Antibody Fv designs against an archaeal DUF167 protein

The starting design was an antibody Fv set against a DUF167 domain-containing protein from Archaea. Its heavy chain covered the end of a target helix and the loop after it, while its light chain lay along a neighbouring strand.

Target sequence: MKIKVRVKPNSEEQSVEKISSELFSEKGFDGLYFVRLKSSVEEGKANLELIKVLVRYFGREVKIKSGFTSRTKIVWVED

Starting design: VH: QITLKESGPTLVKPTQTLTLTCTFSGFSASKSGMRISWIRQPPGKALEWLALILFNDDKDNNPSLKSRLTVTKDTSKNQVVLTMTNMDPVDTATYYCARALPGNLLEYWGQGTLVTVSS VL: DIQMTQSPSSLSTSVGDRVTITCRASQGISKALAWYQQKPGKAPKLLIYEASKLQSGVASRFSGSGSGTDFTFTISSLQPEDVATYFCQQGYSLHTTFGQGTKLEIK

Backbone model:
Amino acid sequence: MKIKVRVKPNSEEQSVEKISSELFSEKGFDGLYFVRLKSSVEEGKANLELIKVLVRYFGREVKIKSGFTSRTKIVWVED
Amino acid sequence: QITLKESGPTLVKPTQTLTLTCTFSGFSASKSGMRISWIRQPPGKALEWLALILFNDDKDNNPSLKSRLTVTKDTSKNQVVLTMTNMDPVDTATYYCARALPGNLLEYWGQGTLVTVSS
Amino acid sequence: DIQMTQSPSSLSTSVGDRVTITCRASQGISKALAWYQQKPGKAPKLLIYEASKLQSGVASRFSGSGSGTDFTFTISSLQPEDVATYFCQQGYSLHTTFGQGTKLEIK
């Protein structure tokens, strides 16, 4: 499945918030997720942490498909 | 059908190490989608999450118990093993393994095993 | 850790009555809240996820509502088979926590 992810770096704790399907409906996406990360704005560190957090949340393989330098990313989650 | 079952000793003495095995079927220990959590419930008390392990051997432990807990998996046997050191009577509980969905939803549970810690 | 405070701790009521149980999170958890039923000697059973969505195979008399910090679980018309302990769980943080439960009995 393909999801949209908005990242907030420099947080005290990691969290994953799924945005309600009533509040998010975008063609071609299976959901919108708000993710808090501990890492600083350094993209390499934040992207590695993001993958780890999402793999723990989904229990599935995760890849960033686009938006590597953006707070908003397109992410693939293995079915 | 997805099933899980806990096995191990039902009685341990204080200071001993507890080892529990979760044997599961209907999903693979090495495939994406495998996410197993350990949970305990003291008699008449709240559930407490202990640890998780994923298909890729990534793991995490409850911070309040972190130094006492080890979680491993045996892919060939479809087993996950919880080890908890320095058992105390306050650790008396029913211990569960469960397969977790996204958002830590515990859809599939083992039947649980009561572990009593006493002299 | 996110503390989950559940109320009441026990409840005794009659068949056919409406049952209401509340759960409060120590911080905002959006809708990342699940409800479980646990009968004596059995493992918990997932009833409701995402605060208000019924798990497959769960009777429609069960419902949930809420967002943020305050959540409600309702049984619209209590049945004899609903005697159990009910508890909430937050799935917002990676370290999930549970409410201490509400023991539901029939008068």

No affinity measurements lie behind the outcomes below; they and the structures are all predictions. Binder residues carry the prefix H: (heavy) or L: (light), and target residues have none. Numbering runs sequentially along each chain.

At the start, H:Leu54 and H:Phe55 rested against Val55 and its neighbours, and H:Asp58 and H:Asp60 formed salt bridges with Arg56. H:Gly33 and H:Ser32 hydrogen-bonded to the loop backbone at Gly59 and Glu61, respectively. On the strand, L:Ser30 and L:Tyr92 met Glu17, and L:Glu50 paired with Lys18.

The first design modelled H:R35Q, which appeared to enhance binding. In CDR-H1, the arginine had hydrogen-bonded to the Arg56 backbone and leaned on Gly59, whereas glutamine only grazed that stretch. H:Gly103 gained a backbone hydrogen bond with Tyr57, while H:Asp58 and H:Lys59 lost their links to Arg56. Removing a long, positive side chain may have suited a surface already bearing Arg56 and Arg60. The swap was kept.

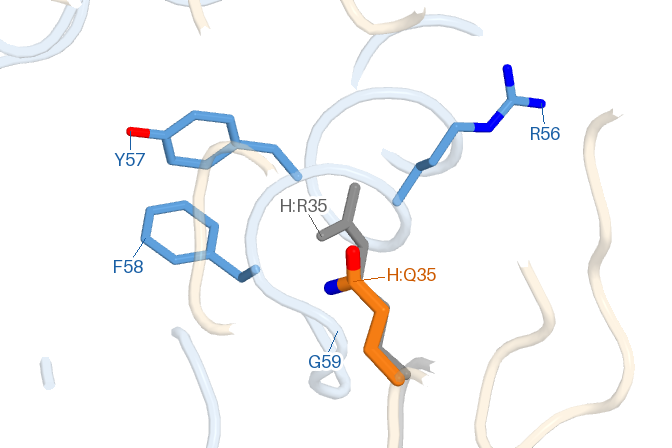
H:R35Q beside target Arg56 to Gly59, with the old side chain in gray, the new one in orange and target residues in blue. Dashes in these pictures mark polar contacts in a single prediction; some don't hold up in repeat predictions, and the text doesn't count them.

With H:F55A+H:G103F, predicted binding came out far weaker than for the best design so far. H:Phe55 had covered Val55 and the loop from Gly59 to Glu61, and H:Gly103 had bonded to the Tyr57 backbone. The variant could not be placed reliably, so lost aromatic cover and crowding near Tyr57 were only possible explanations.

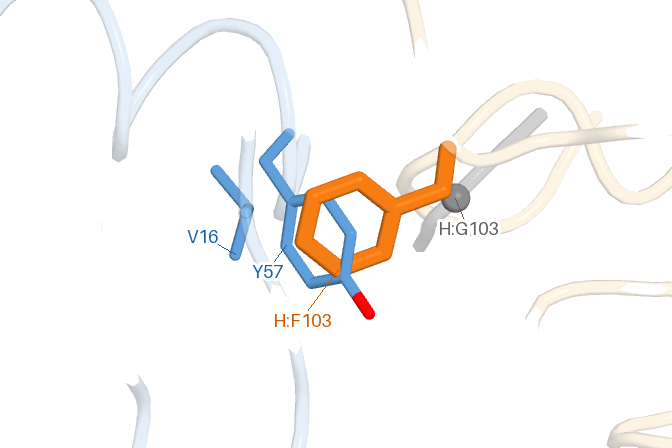
H:G103F laid onto the earlier design's pose, near target Val16 and Tyr57.

H:D60Y+L:S30K was predicted to make the Fv a looser binder. The tyrosine still lay against Arg56 but could not keep the aspartate's salt bridge. In CDR-L1, lysine replaced the serine's hydrogen bond to Glu17 with a salt bridge. The charge pair lost may have been worth more than the one gained, though neither swap was tried alone.

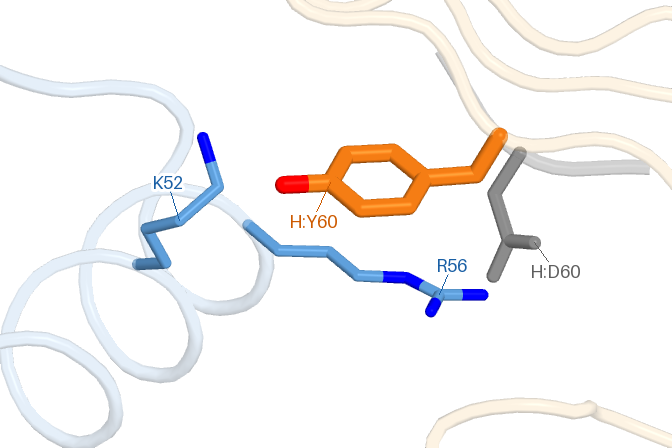
H:D60Y with target Lys52 and Arg56.

When L:S93K was introduced into the best design so far, predicted binding declined. The CDR-L3 serine had only brushed Gln14, while lysine reached Glu13 and formed a salt bridge. H:Asp58 and H:Lys59 regained Arg56 and L:Tyr92 bonded to Arg36, but L:Leu94 came away from Gln14. These mostly added contacts did not explain the decline.

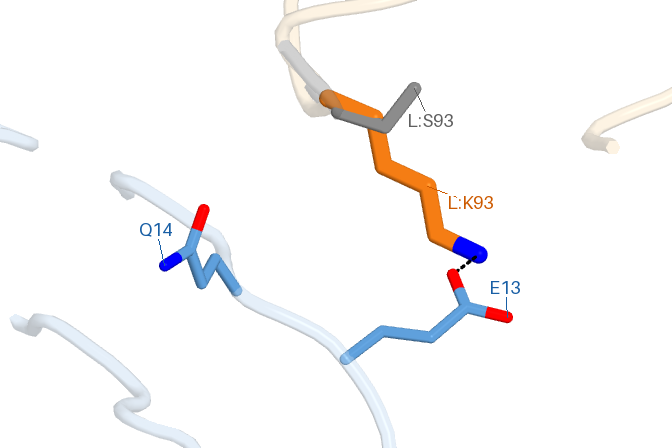
L:S93K with target Glu13 and Gln14.

The next design modelled L:S30D+L:Y92I, which appeared to impair binding severely. Aspartate put a negative charge beside Glu17, where serine had offered a hydrogen bond. Isoleucine kept the tyrosine's contact with Glu17 and made a backbone hydrogen bond with Val16, but gave up Ser15. The H:Gly103 bond to Tyr57 and the L:Leu94 contact with Gln14 also went. Charge repulsion was a plausible contributor.

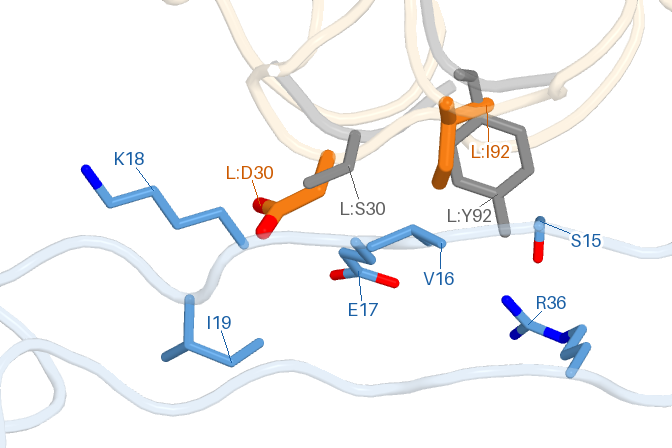
L:S30D+L:Y92I along target Ser15 to Ile19, with Arg36.

With H:L54Y+L:Y92S, computed binding came out much weaker. H:Leu54 had sat against Val55, and L:Tyr92 against Ser15 and Glu17. No dependable structure emerged to show new contacts, but the ring may have been too large for the leucine's place in CDR-H2.

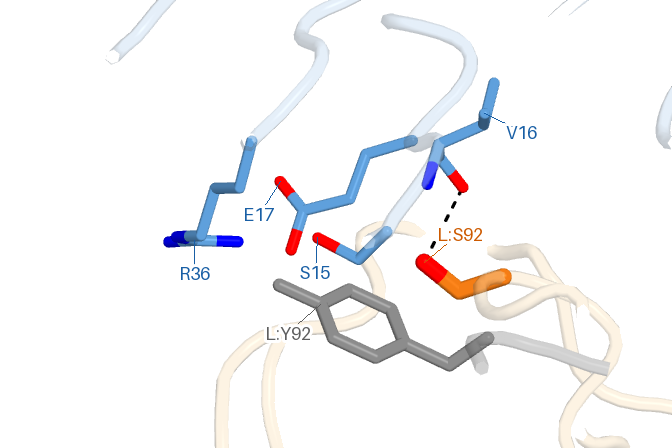
L:Y92S with target Ser15, Val16, Glu17 and Arg36.

H:L54W+H:F55Y made the Fv a far looser binder in the prediction. Both original residues had presented nonpolar surface to Val55, with H:Phe55 extending over the loop. The variant's position was uncertain. The added bulk of tryptophan, the polar hydroxyl of tyrosine, or both may have spoiled a close fit.

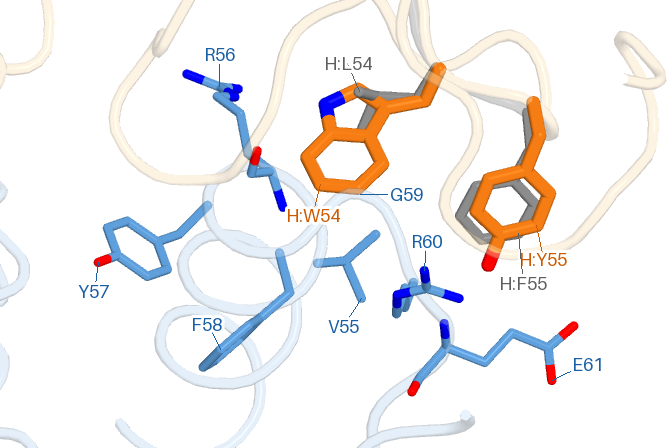
H:L54W+H:F55Y laid onto the earlier design's pose, beside target Val55 to Glu61.

When H:S32T+H:G103A was introduced, modelled binding declined. Threonine kept the serine's hydrogen bonds to Glu61 and Glu78 and added packing against Arg60 and Glu78. Alanine kept the glycine's backbone bond to Tyr57 and also pressed against that residue. The contacts gave no clear reason for the loss, though an extra methyl group at either site may have been hard to accommodate.

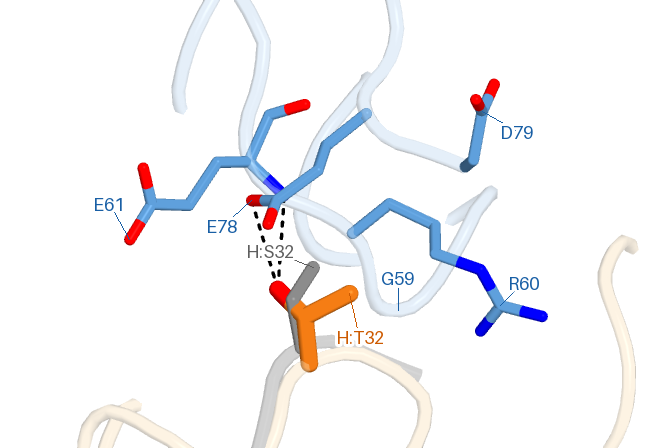
H:S32T with target Gly59 to Glu61, Glu78 and Asp79.

Modelled next was L:S30R+L:Y92G, and it appeared to enhance binding. Arginine turned the serine's hydrogen bond with Glu17 into a salt bridge and stretched across to Ile19. Glycine gave up the tyrosine's hold on Ser15 and Glu17, retaining only a faint touch on Ser15. A long, positive side chain plausibly suited the acidic Glu17, and removing the ring may have made room for it. Both swaps were carried forward, with their separate shares unknown.

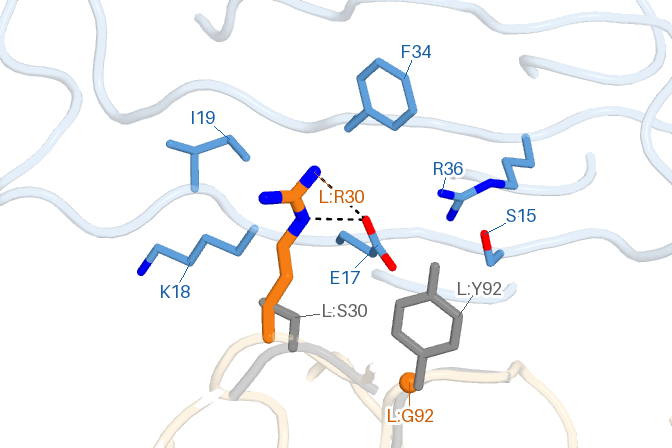
L:S30R+L:Y92G with target Ser15, Glu17, Lys18, Ile19, Phe34 and Arg36.

With H:G33V+L:G91K, predicted binding came out far weaker than for the new best design. H:Gly33 had bonded backbone to backbone with Gly59, and L:Gly91 had just skimmed Val16. The complex could not be modelled with confidence. Glycine allows close approach and unusual backbone angles, and a side chain at either site may have prevented these.

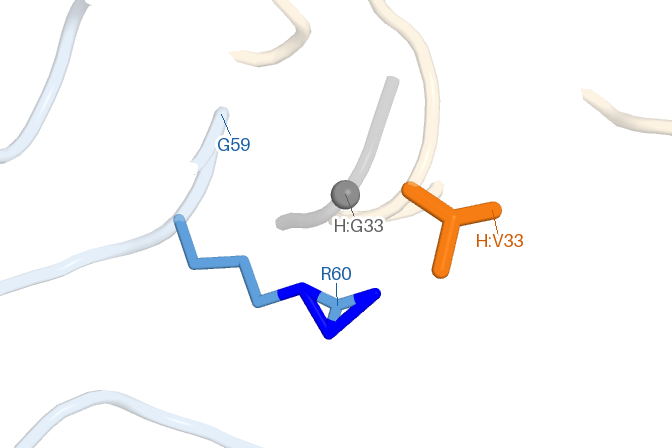
H:G33V with target Gly59 and Arg60.

H:M34F+H:Q35F was predicted to make the Fv a tighter binder. H:Phe34, like the methionine before it, scarcely reached Gly59. H:Phe35, however, settled against Phe58 and Gly59, where glutamine had made only glancing contact. H:Leu54 spread onto Arg56 and Gly59 and H:Ser32 onto Glu78, while H:Pro102 left Tyr57. The contacts suggested a better nonpolar fit at the helix end, although an indirect effect of H:Phe34 could not be excluded. Both swaps were kept.

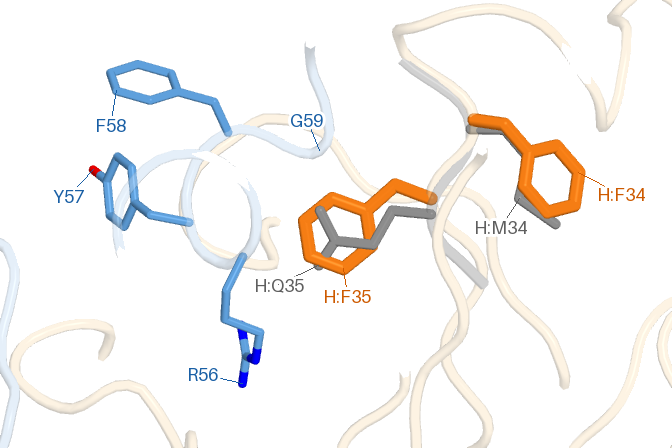
H:M34F+H:Q35F beside target Arg56 to Gly59.

When H:L52W+L:L94Y was introduced into the best design so far, predicted binding declined. Tryptophan lay against Arg56 as leucine had. L:Tyr94 stayed on Arg56 and Tyr57 and hydrogen-bonded to the Val53 backbone, but lost the leucine's Gln14 contact and backbone bond to Arg56. H:Asp58 regained its salt bridge, yet H:Phe35 slipped off Phe58 and H:Asp60 fitted less closely to Arg56. The larger rings may have displaced their neighbours.

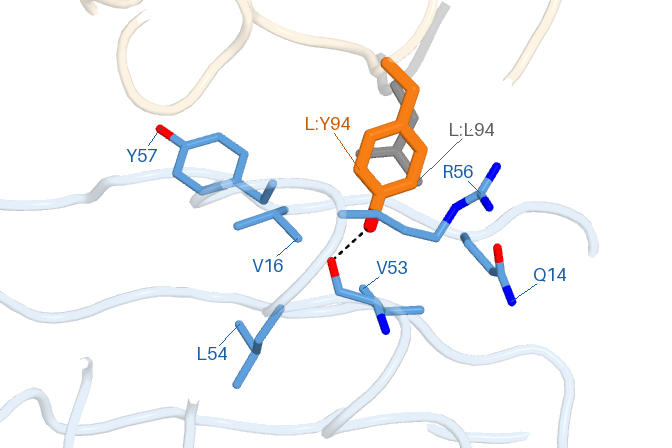
L:L94Y with target Gln14, Val16, Val53, Leu54, Arg56 and Tyr57.

Another design modelled H:L54D+H:P102L, which appeared to impair binding greatly. H:Leu54 had lain across Val55, Arg56 and Gly59, and H:Pro102 in CDR-H3 had rested on Phe58. No trustworthy placement was found for the variant. Aspartate may have put a charge into a largely nonpolar contact, and losing the rigid proline may have reshaped its loop.

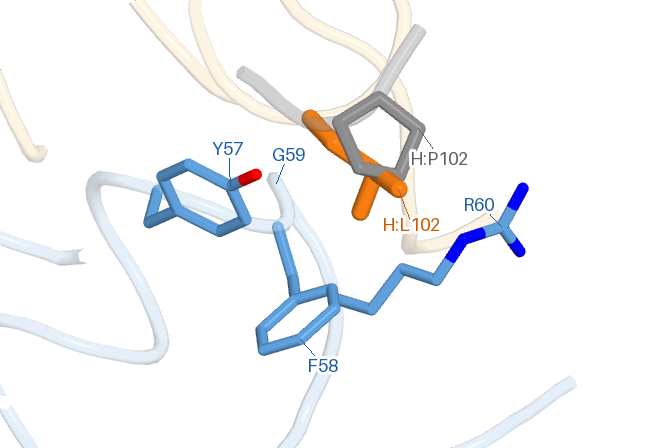
H:P102L laid onto the earlier design's pose, beside target Tyr57 to Arg60.

With H:F35Y+H:L52W, computed binding came out far weaker than for the best design so far. Tyrosine kept the phenylalanine's contact with Gly59 but not with Phe58, and tryptophan again met Arg56. H:Asp58 paired with Arg56, while H:Asp60 lost close packing there and L:Leu94 lost its Gln14 contact and backbone bond. The hydroxyl may have been unwelcome, but the same contacts had been lost with H:L52W+L:L94Y, so H:Tyr35 could not be singled out.

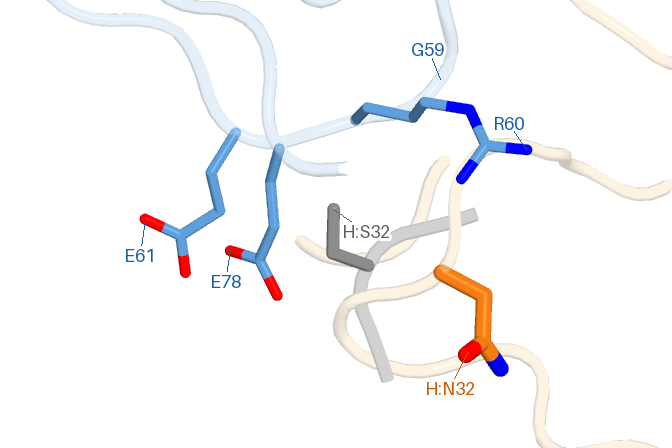
H:S32N laid onto the earlier design's pose, beside target Gly59 to Glu61 and Glu78.

H:S32N+H:G103I, tried just before H:F35Y+H:L52W and against the same best design, was predicted to make the Fv a far looser binder. H:Ser32 had bonded to the Glu61 backbone and nestled against Glu78, and H:Gly103 had bonded to the Tyr57 backbone. The new contacts could not be established, but both replacements were larger and may have crowded these close approaches.

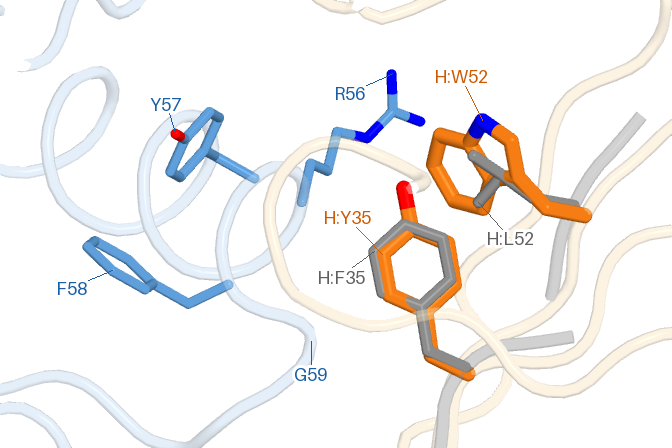
H:F35Y+H:L52W beside target Arg56 to Gly59.

When H:S32G was introduced, predicted binding declined. Glycine lost the serine's hydrogen bond to the Glu61 backbone and its contact with Glu78, and only grazed Gly59 and Arg60. H:Phe35 drew back from Gly59, while H:Pro102 returned to Tyr57. As a lone swap, this suggested that the small hydroxyl side chain helped hold CDR-H1 against the target loop.

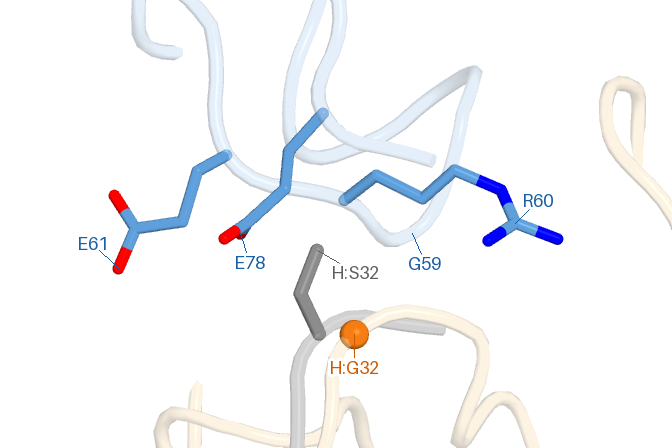
H:S32G with target Gly59 to Glu61 and Glu78.

The best design overall carried H:M34F+H:R35F+L:S30R+L:Y92G relative to the start. It was predicted to bind far better than the starting design, and its interface was modelled with confidence.

Final design: VH: QITLKESGPTLVKPTQTLTLTCTFSGFSASKSGFFISWIRQPPGKALEWLALILFNDDKDNNPSLKSRLTVTKDTSKNQVVLTMTNMDPVDTATYYCARALPGNLLEYWGQGTLVTVSS VL: DIQMTQSPSSLSTSVGDRVTITCRASQGIRKALAWYQQKPGKAPKLLIYEASKLQSGVASRFSGSGSGTDFTFTISSLQPEDVATYFCQQGGSLHTTFGQGTKLEIK

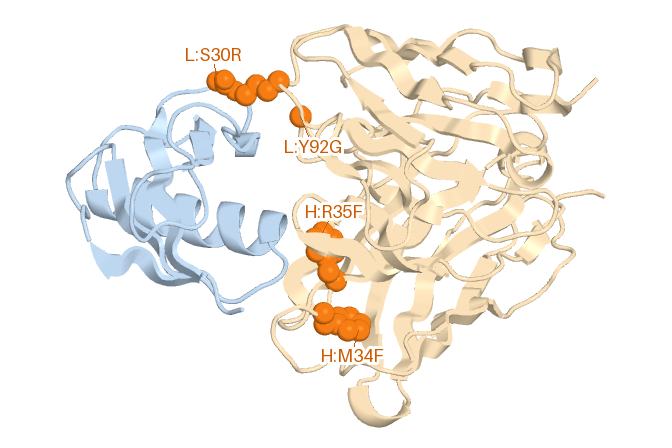
The whole final complex, with the target in pale blue, the binder in pale orange and the side chains that differ from the start as orange spheres.

The predictions favoured nonpolar cover over the target's helix end and loop, from H:Phe35, H:Leu54, H:Phe55 and H:Pro102, with leucines at H:52 and L:94 beside Arg56. They favoured small residues where the binder hydrogen-bonded to the target backbone, namely H:Ser32, H:Gly33 and H:Gly103. Charges were matched by H:Asp60 at Arg56, L:Glu50 at Lys18, and L:Arg30, introduced together with L:Gly92, at Glu17. The changes to avoid, inferred mostly from paired swaps, were an acid beside Glu17, loss of the H:Asp60 charge or the H:Ser32 side chain, bulk at the small sites, and rings or charge in place of the interface leucines.